# Side-chain replacements in a minibinder against a flavin reductase family protein

The target is a flavin reductase family protein from Hyphomicrobiales.

Target sequence: MNVSIPPEINPRLFRRVMGRFASGVTVITAEDAGESRGMTASAFMSGSLAPPLCVVSVAKRARMHALLQRSRFIGVSILAEGQEALSEHFAGRPVPGLLPAFVRIGPAPLLADASARIAAEIEARHDCGDHTLIVAHILHMDCDDRPPLLYHAGRYAELAEHAGGQDAPVPAFW

Starting binder sequence: MWQVAFRELDSDSDDETELELDDDELRALLDALDPDANSLWSQRDGVQVIDVEAELDGRRYEFRLRQ

Structure prediction before any mutation:
Amino acid sequence: MNVSIPPEINPRLFRRVMGRFASGVTVITAEDAGESRGMTASAFMSGSLAPPLCVVSVAKRARMHALLQRSRFIGVSILAEGQEALSEHFAGRPVPGLLPAFVRIGPAPLLADASARIAAEIEARHDCGDHTLIVAHILHMDCDDRPPLLYHAGRYAELAEHAGGQDAPVPAFW
Amino acid sequence: MWQVAFRELDSDSDDETELELDDDELRALLDALDPDANSLWSQRDGVQVIDVEAELDGRRYEFRLRQ
Repeated sequence: MNVSIPPEINPRLFRRVMGRFASGVTVITAEDAGESRGMTASAFMSGSLAPPLCVVSVAKRARMHALLQRSRFIGVSILAEGQEALSEHFAGRPVPGLLPAFVRIGPAPLLADASARIAAEIEARHDCGDHTLIVAHILHMDCDDRPPLLYHAGRYAELAEHAGGQDAPVPAFW
Repeated sequence: MWQVAFRELDSDSDDETELELDDDELRALLDALDPDANSLWSQRDGVQVIDVEAELDGRRYEFRLRQ
């Protein structure tokens, strides 16, 4: 009797399929030894309303991962439409002359210019294969009304006008 | 001009090479790297440093970029 081992998922197919799920773009930040550190990330989600939690999935091989394993606090800055350069800058493709401005809201550095900002205390770290899920308790959040920078199918995108003239029902899960 | 320091990872040598690149040369370098290259942005005392770990021609490198 043979136990069939399923074929491994092709990494290109994995990225292609996951990329169909459009997301915003974030810059994840933390402070280490008086230095601000940051990385562009799209694997962000709300986790809970009561208590207020958010979740970030960070690859174990990422340089930011080691920092976040010893950090108490994390910042999440959600980028607005038109901030592709800032996204690239924090993704290892620096933009000439760009010096990001930060504000300090509580213990986490946050981008001064972002559509939404979250400062949180890391509450739990869960092994997730080649990633760690970081669960953080939200201490501060704010936002403005700008449309978001979107990421879809490996490309930046912008929100089109909402369809129709009536609000669509949405799942009520917070 | 960008100050670019790099070294090969997984080598017996800790040799580091330094280059100066203009904007177009840096863009060409970064375009040759894996788009999902492992990176980290840092700032201390107003000085930015971007670390990029990536494969180039089958060998792994760490690049440290400063403008």

All structures and binding changes described here are computed, and none is confirmed by measurement.

Trial 1. The L40->E, Q43->N and R44->L variant is predicted to be far less able to bind than the starting design, our first reference. In that reference, L40 rests against target R37, R63 and M64, Q43 pairs backbones with target S36, and R44 forms a salt bridge with target E35. The variant cannot be placed reliably, so the cause is unclear.

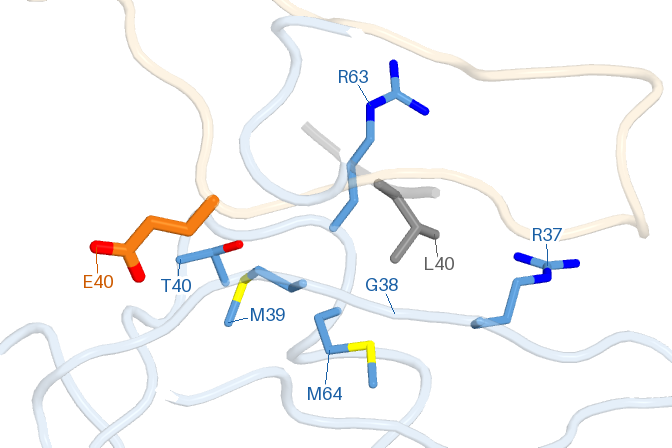
L40->E, overlaid on the earlier pose near target R37, R63 and M64, with the old side chain gray, the new one orange and target residues blue. Dashes in these pictures mark polar contacts in a single prediction; a bond that most other predictions lack is treated as absent in the text.

Trial 2. With D23->F and L30->Y, the modelled association deteriorates sharply. The original helix residues touch target P96 and R93, respectively. Two aromatic rings may be too bulky here, but no dependable model of the complex shows it.

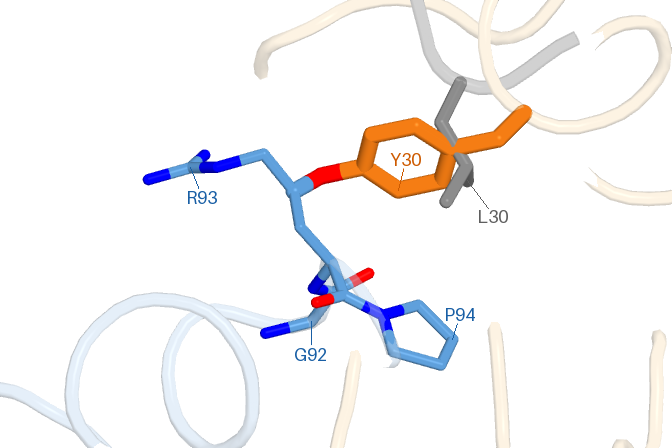
L30->Y beside target G92, R93 and P94.

Trial 3. What L30->V, D51->E and L65->F produce is tighter predicted binding. V30 keeps the contact with target R93 and adds P94, which binder position 65 touches before and after. D51 hardly reaches target R63, whereas the longer E51 lies against it and forms a salt bridge. Elsewhere, binder D36 trades a hydrogen bond to target R61 for a salt bridge, binder L26 and I50 gain packing, and binder Q67 loses contacts. Better fit and charge pairing may both contribute. This variant becomes the reference.

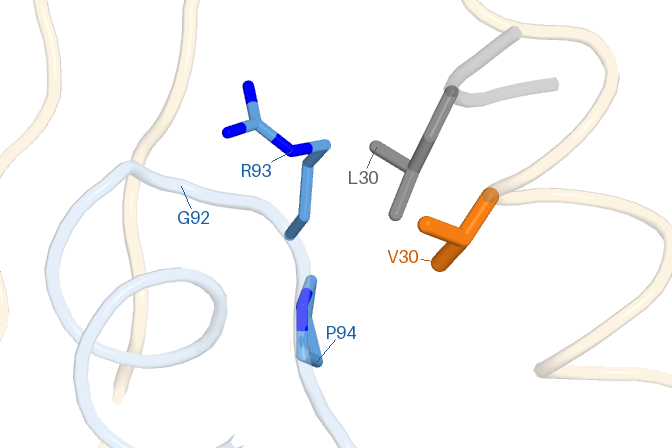
L30->V beside target G92, R93 and P94.

Trial 4. The A37->E, S39->W and Q43->S variant is expected to be less able to bind. E37 gains a salt bridge with target R61, W39 turns glancing contact into packing against target A91 and G92, and S43 preserves the backbone pairing. Binder N38 loses its hydrogen bond to the target R61 backbone, but the contacts do not clearly explain the decline.

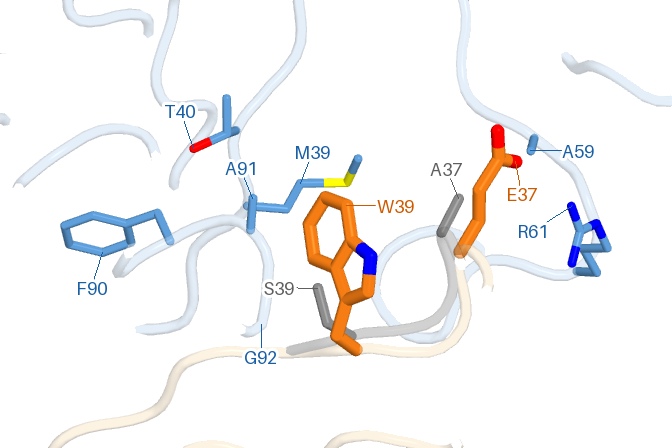
S39->W and A37->E near target R61, A91 and G92.

Trial 5. With D23->M and R44->Y, association is predicted to deteriorate greatly. D23 meets target P96 in the reference, while R44 bonds to target E35 and the A33 backbone. Tyrosine cannot supply that salt bridge, but without a trustworthy pose neither replacement can be blamed.

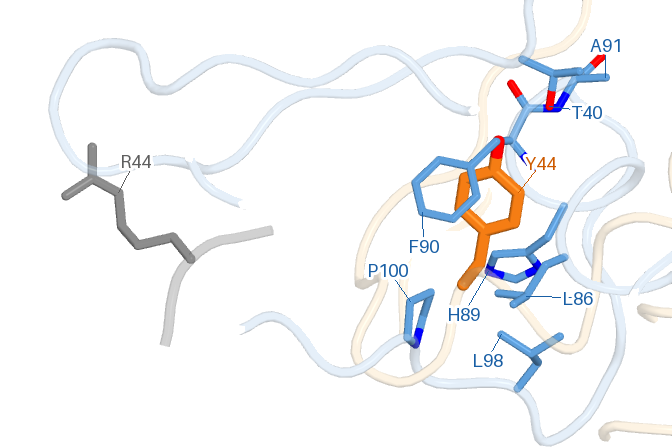
R44->Y, overlaid on the earlier pose, with target H89, F90 and P100.

Trial 6. L26->T, E53->Y and Q67->P produce much weaker computed binding. They shrink a side chain touching target P96, remove a charge paired with target R63, and put proline at the end of a strand. These are only possible causes, since the variant's placement is uncertain.

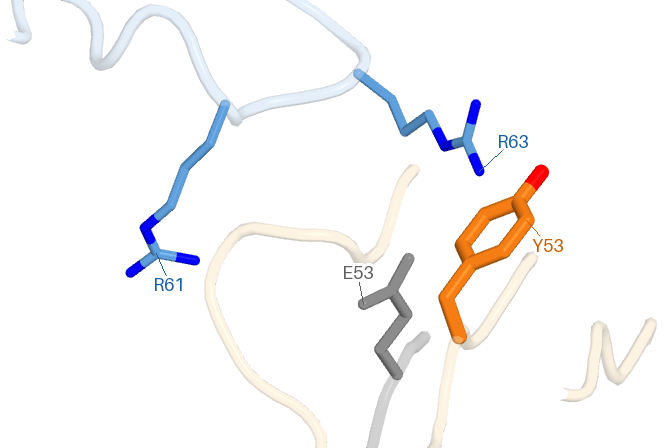
E53->Y near target R61 and R63.

Trial 7. The R44->G and E62->W variant is predicted to be far less able to bind. Salt bridges with target E35 and R63 both give way to marginal contact, and binder Q48 no longer rests against target L99. The lost charge pairs may matter, and glycine may also loosen its strand.

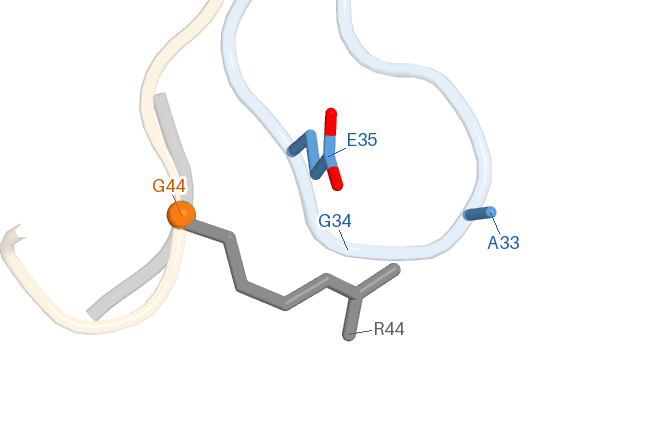
R44->G beside target A33, G34 and E35.

Trial 8. With P35->V and S39->A, the modelled association improves. In this binder loop, V35 adds target G92 to the R93 contact that proline makes, and A39 settles against target A91, which serine only grazes. Close packing by small nonpolar groups plausibly outweighs the loss of binder E51's salt bridge with target R63. Both replacements enter the reference.

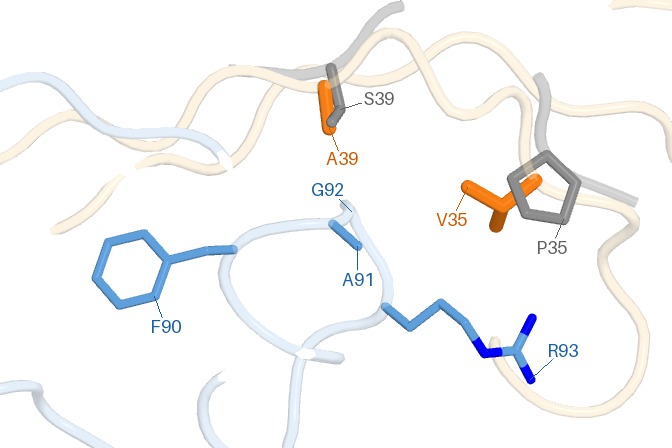
S39->A and P35->V against target A91, G92 and R93.

Trial 9. What V30->M, E51->Q and E62->Y produce is far weaker predicted binding. V30 touches target R93 and P94, but M30 finds no lasting partner. Positions 51 and 62 both leave target R63, with Q51 meeting target S36 and F102 and Y62 meeting target E35. Such different partners suggest that the whole binder shifts.

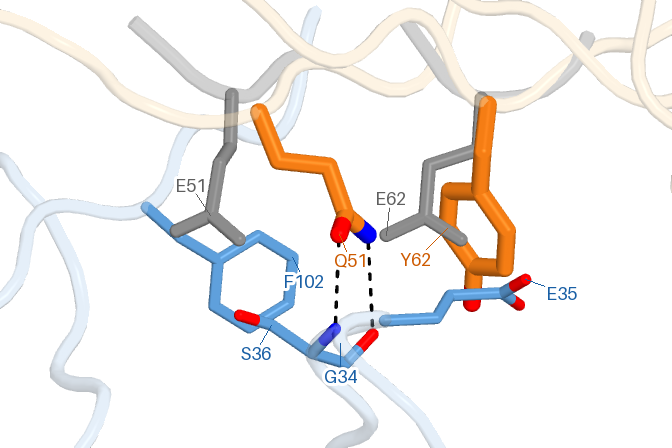
E51->Q and E62->Y near target E35, S36 and F102, with the old binder overlaid on the new pose.

Trial 10. The D36->E, N38->E and L40->S variant is expected to be much less able to bind. Position 36 loses its salt bridge with target R61, while E38 gains one in place of hydrogen bonds to the target backbone. S40 hydrogen-bonds to target R37 but loses leucine's contact with target M64. That lost packing may contribute, as may repulsion where binder R60 now approaches target R61.

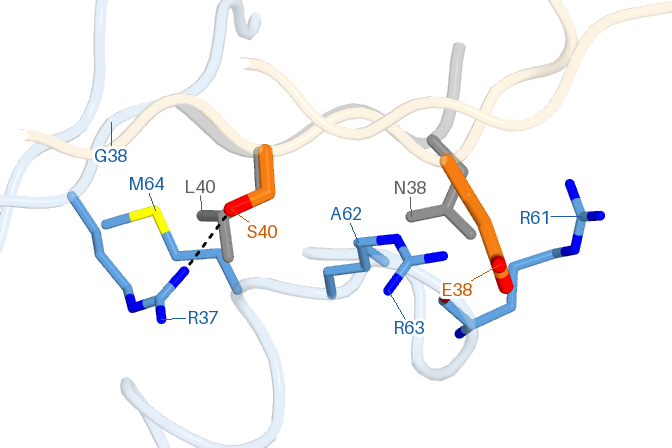
L40->S and N38->E among target R37, R61, R63 and M64.

Trial 11. With E53->T, E62->D and F65->Y, association is computed to improve. T53 exchanges a salt bridge with target R63 for a hydrogen bond, the shorter D62 keeps its own bridge to that arginine, and Y65 stays against target P94. Binder N38 also rearranges, leaving target R61 and A62 while still bonding to R63. The polar groups may now fit this arginine better, though no replacement is tested alone. This variant becomes the reference.

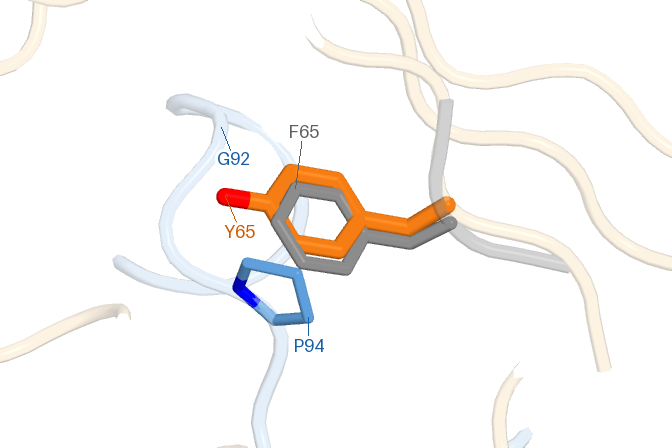
F65->Y beside target G92 and P94.

Trial 12. R27->Q and N38->Q produce weaker predicted binding. Position 27 touches target P96 either way. Q38 gains packing against target R61 and A62 but keeps only its backbone hydrogen bond to target R63, and binder V35 loses target G92. Asparagine's shorter reach may suit this loop better.

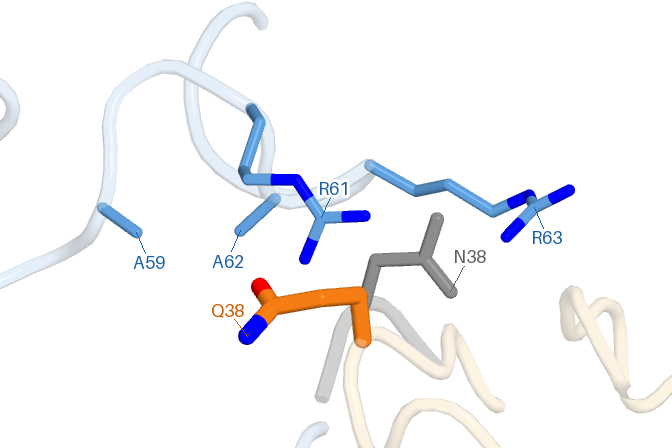
N38->Q near target R61, A62 and R63.

Trial 13. The D23->N, R27->L and E51->A variant is modelled as less able to bind. Positions 23 and 27 still touch target P96, and A51 still touches target R63. Binder V35 loses target G92 while binder N38 gains contacts, leaving no clear explanation.

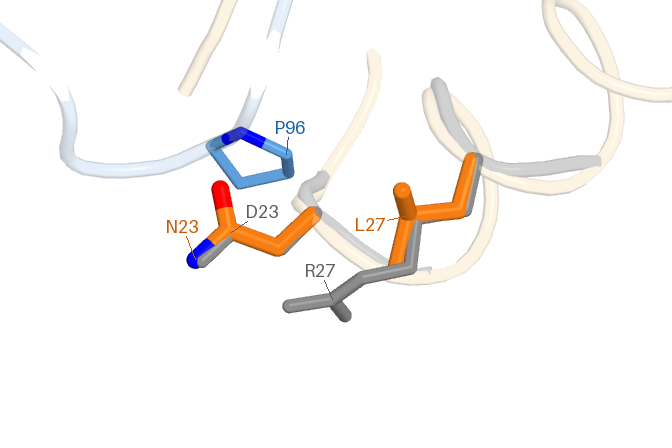
D23->N and R27->L beside target P96.

Trial 14. With D23->N and W41->R, predicted association deteriorates severely, and no reliable pose emerges. In the reference, W41 lies against target S36, F90, P100 and F102 and pairs backbones with target G38. A charged arginine probably suits this largely nonpolar patch poorly, although its effect is not separated from that of D23->N beside target P96.

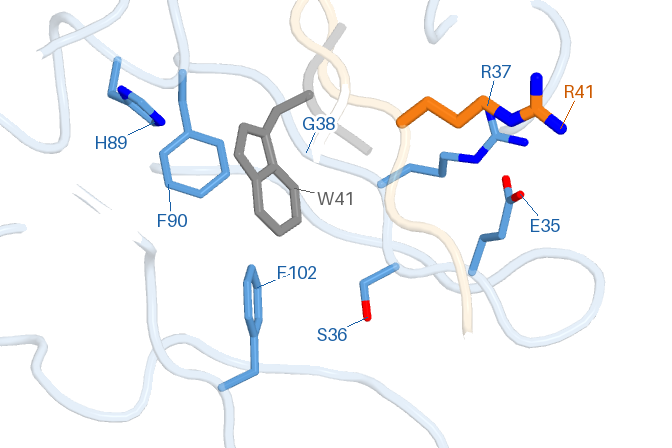
W41->R, overlaid on the earlier pose near target S36, G38, F90 and F102.

Trial 15. What Q43->K and R44->V produce is essentially unaltered predicted binding, so the reference stays. K43 keeps the backbone pairing with target S36 and adds a backbone hydrogen bond to target R37. V44 gives up the salt bridge with target E35, which binder D45 now approaches with a like charge. That bridge therefore seems dispensable, or at least possible to compensate for.

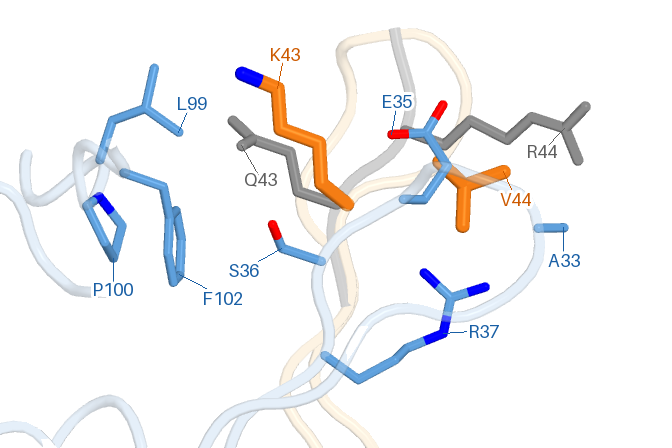
Q43->K and R44->V near target E35, S36 and R37.

Trial 16. The N38->R, L40->M and Q48->F variant is predicted to be far less able to bind. Arginine brings positive charge to a position that bonds to target R63, methionine reshapes the group against target M64, and phenylalanine cannot make Q48's hydrogen bonds to target H89 and the L98 backbone. Any of these could matter, as the new arrangement is unresolved.

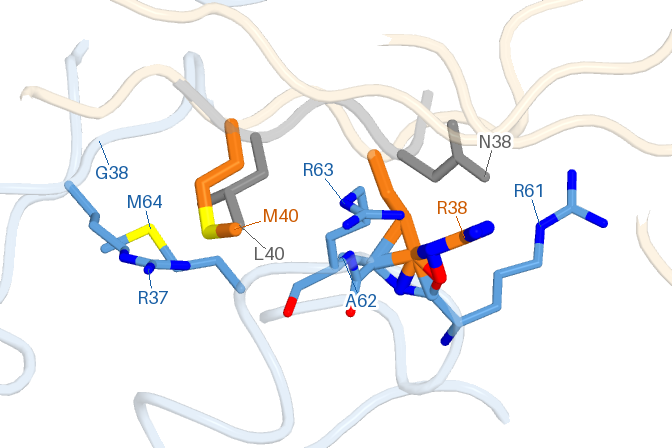
N38->R and L40->M near target R37, R61, R63 and M64.

Trial 17. With D36->Y, L40->E and I50->S, the computed association deteriorates greatly. Y36 touches target R93 instead of forming a salt bridge with target R61, while E40 gains a bridge with target R37. S50 retains target P94 but loses H89 and G92, and binder V30 and V35 also shed contacts. The new charge pair apparently cannot offset these losses.

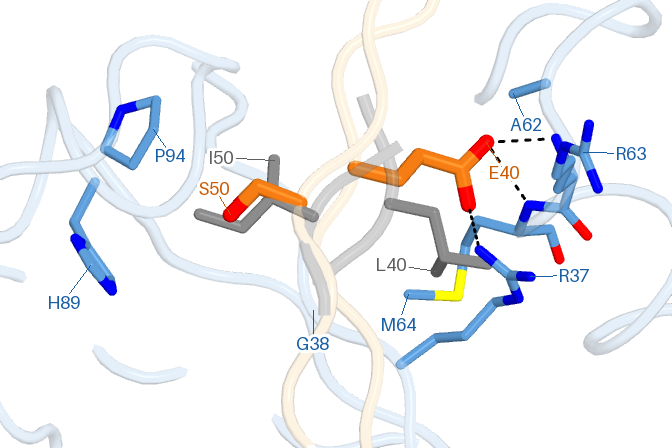
L40->E and I50->S with target R37, R63, M64, H89 and P94.

The best design is the reference from trial 11, predicted to bind far better than the start and with a confidently modelled interface. It carries L30->V, P35->V, S39->A, D51->E, E53->T, E62->D and L65->Y.

Final binder sequence: MWQVAFRELDSDSDDETELELDDDELRALVDALDVDANALWSQRDGVQVIEVTAELDGRRYDFRYRQ

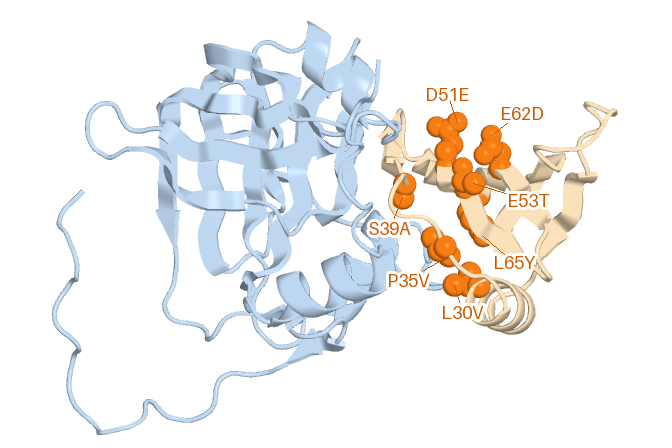
The final complex, with the target pale blue, the binder pale orange and side chains that differ from the start as orange spheres.

The predictions favor a binder strand whose positions 41 and 43 pair backbones with target G38 and S36, with tryptophan at 41 against target F90, P100 and F102 and leucine at 40 against target R37, R63 and M64. Along target H89 to P94, they favor compact nonpolar binder residues (V30, V35, A39 and I50), an aromatic ring at 65 and hydrogen bonding from Q48. Facing target R61 and R63, they favor acids at binder positions 36, 51 and 62 and short polar groups at 38 and 53.

Designs fare worse in the models with bulky residues at binder positions 30, 39 or 62, with replacements of L40 or W41, or with changes to the helix residues facing target P96. An added salt bridge is no guarantee of improvement, especially when packing is lost. Because every trial combines replacements, these preferences are inferences about each position.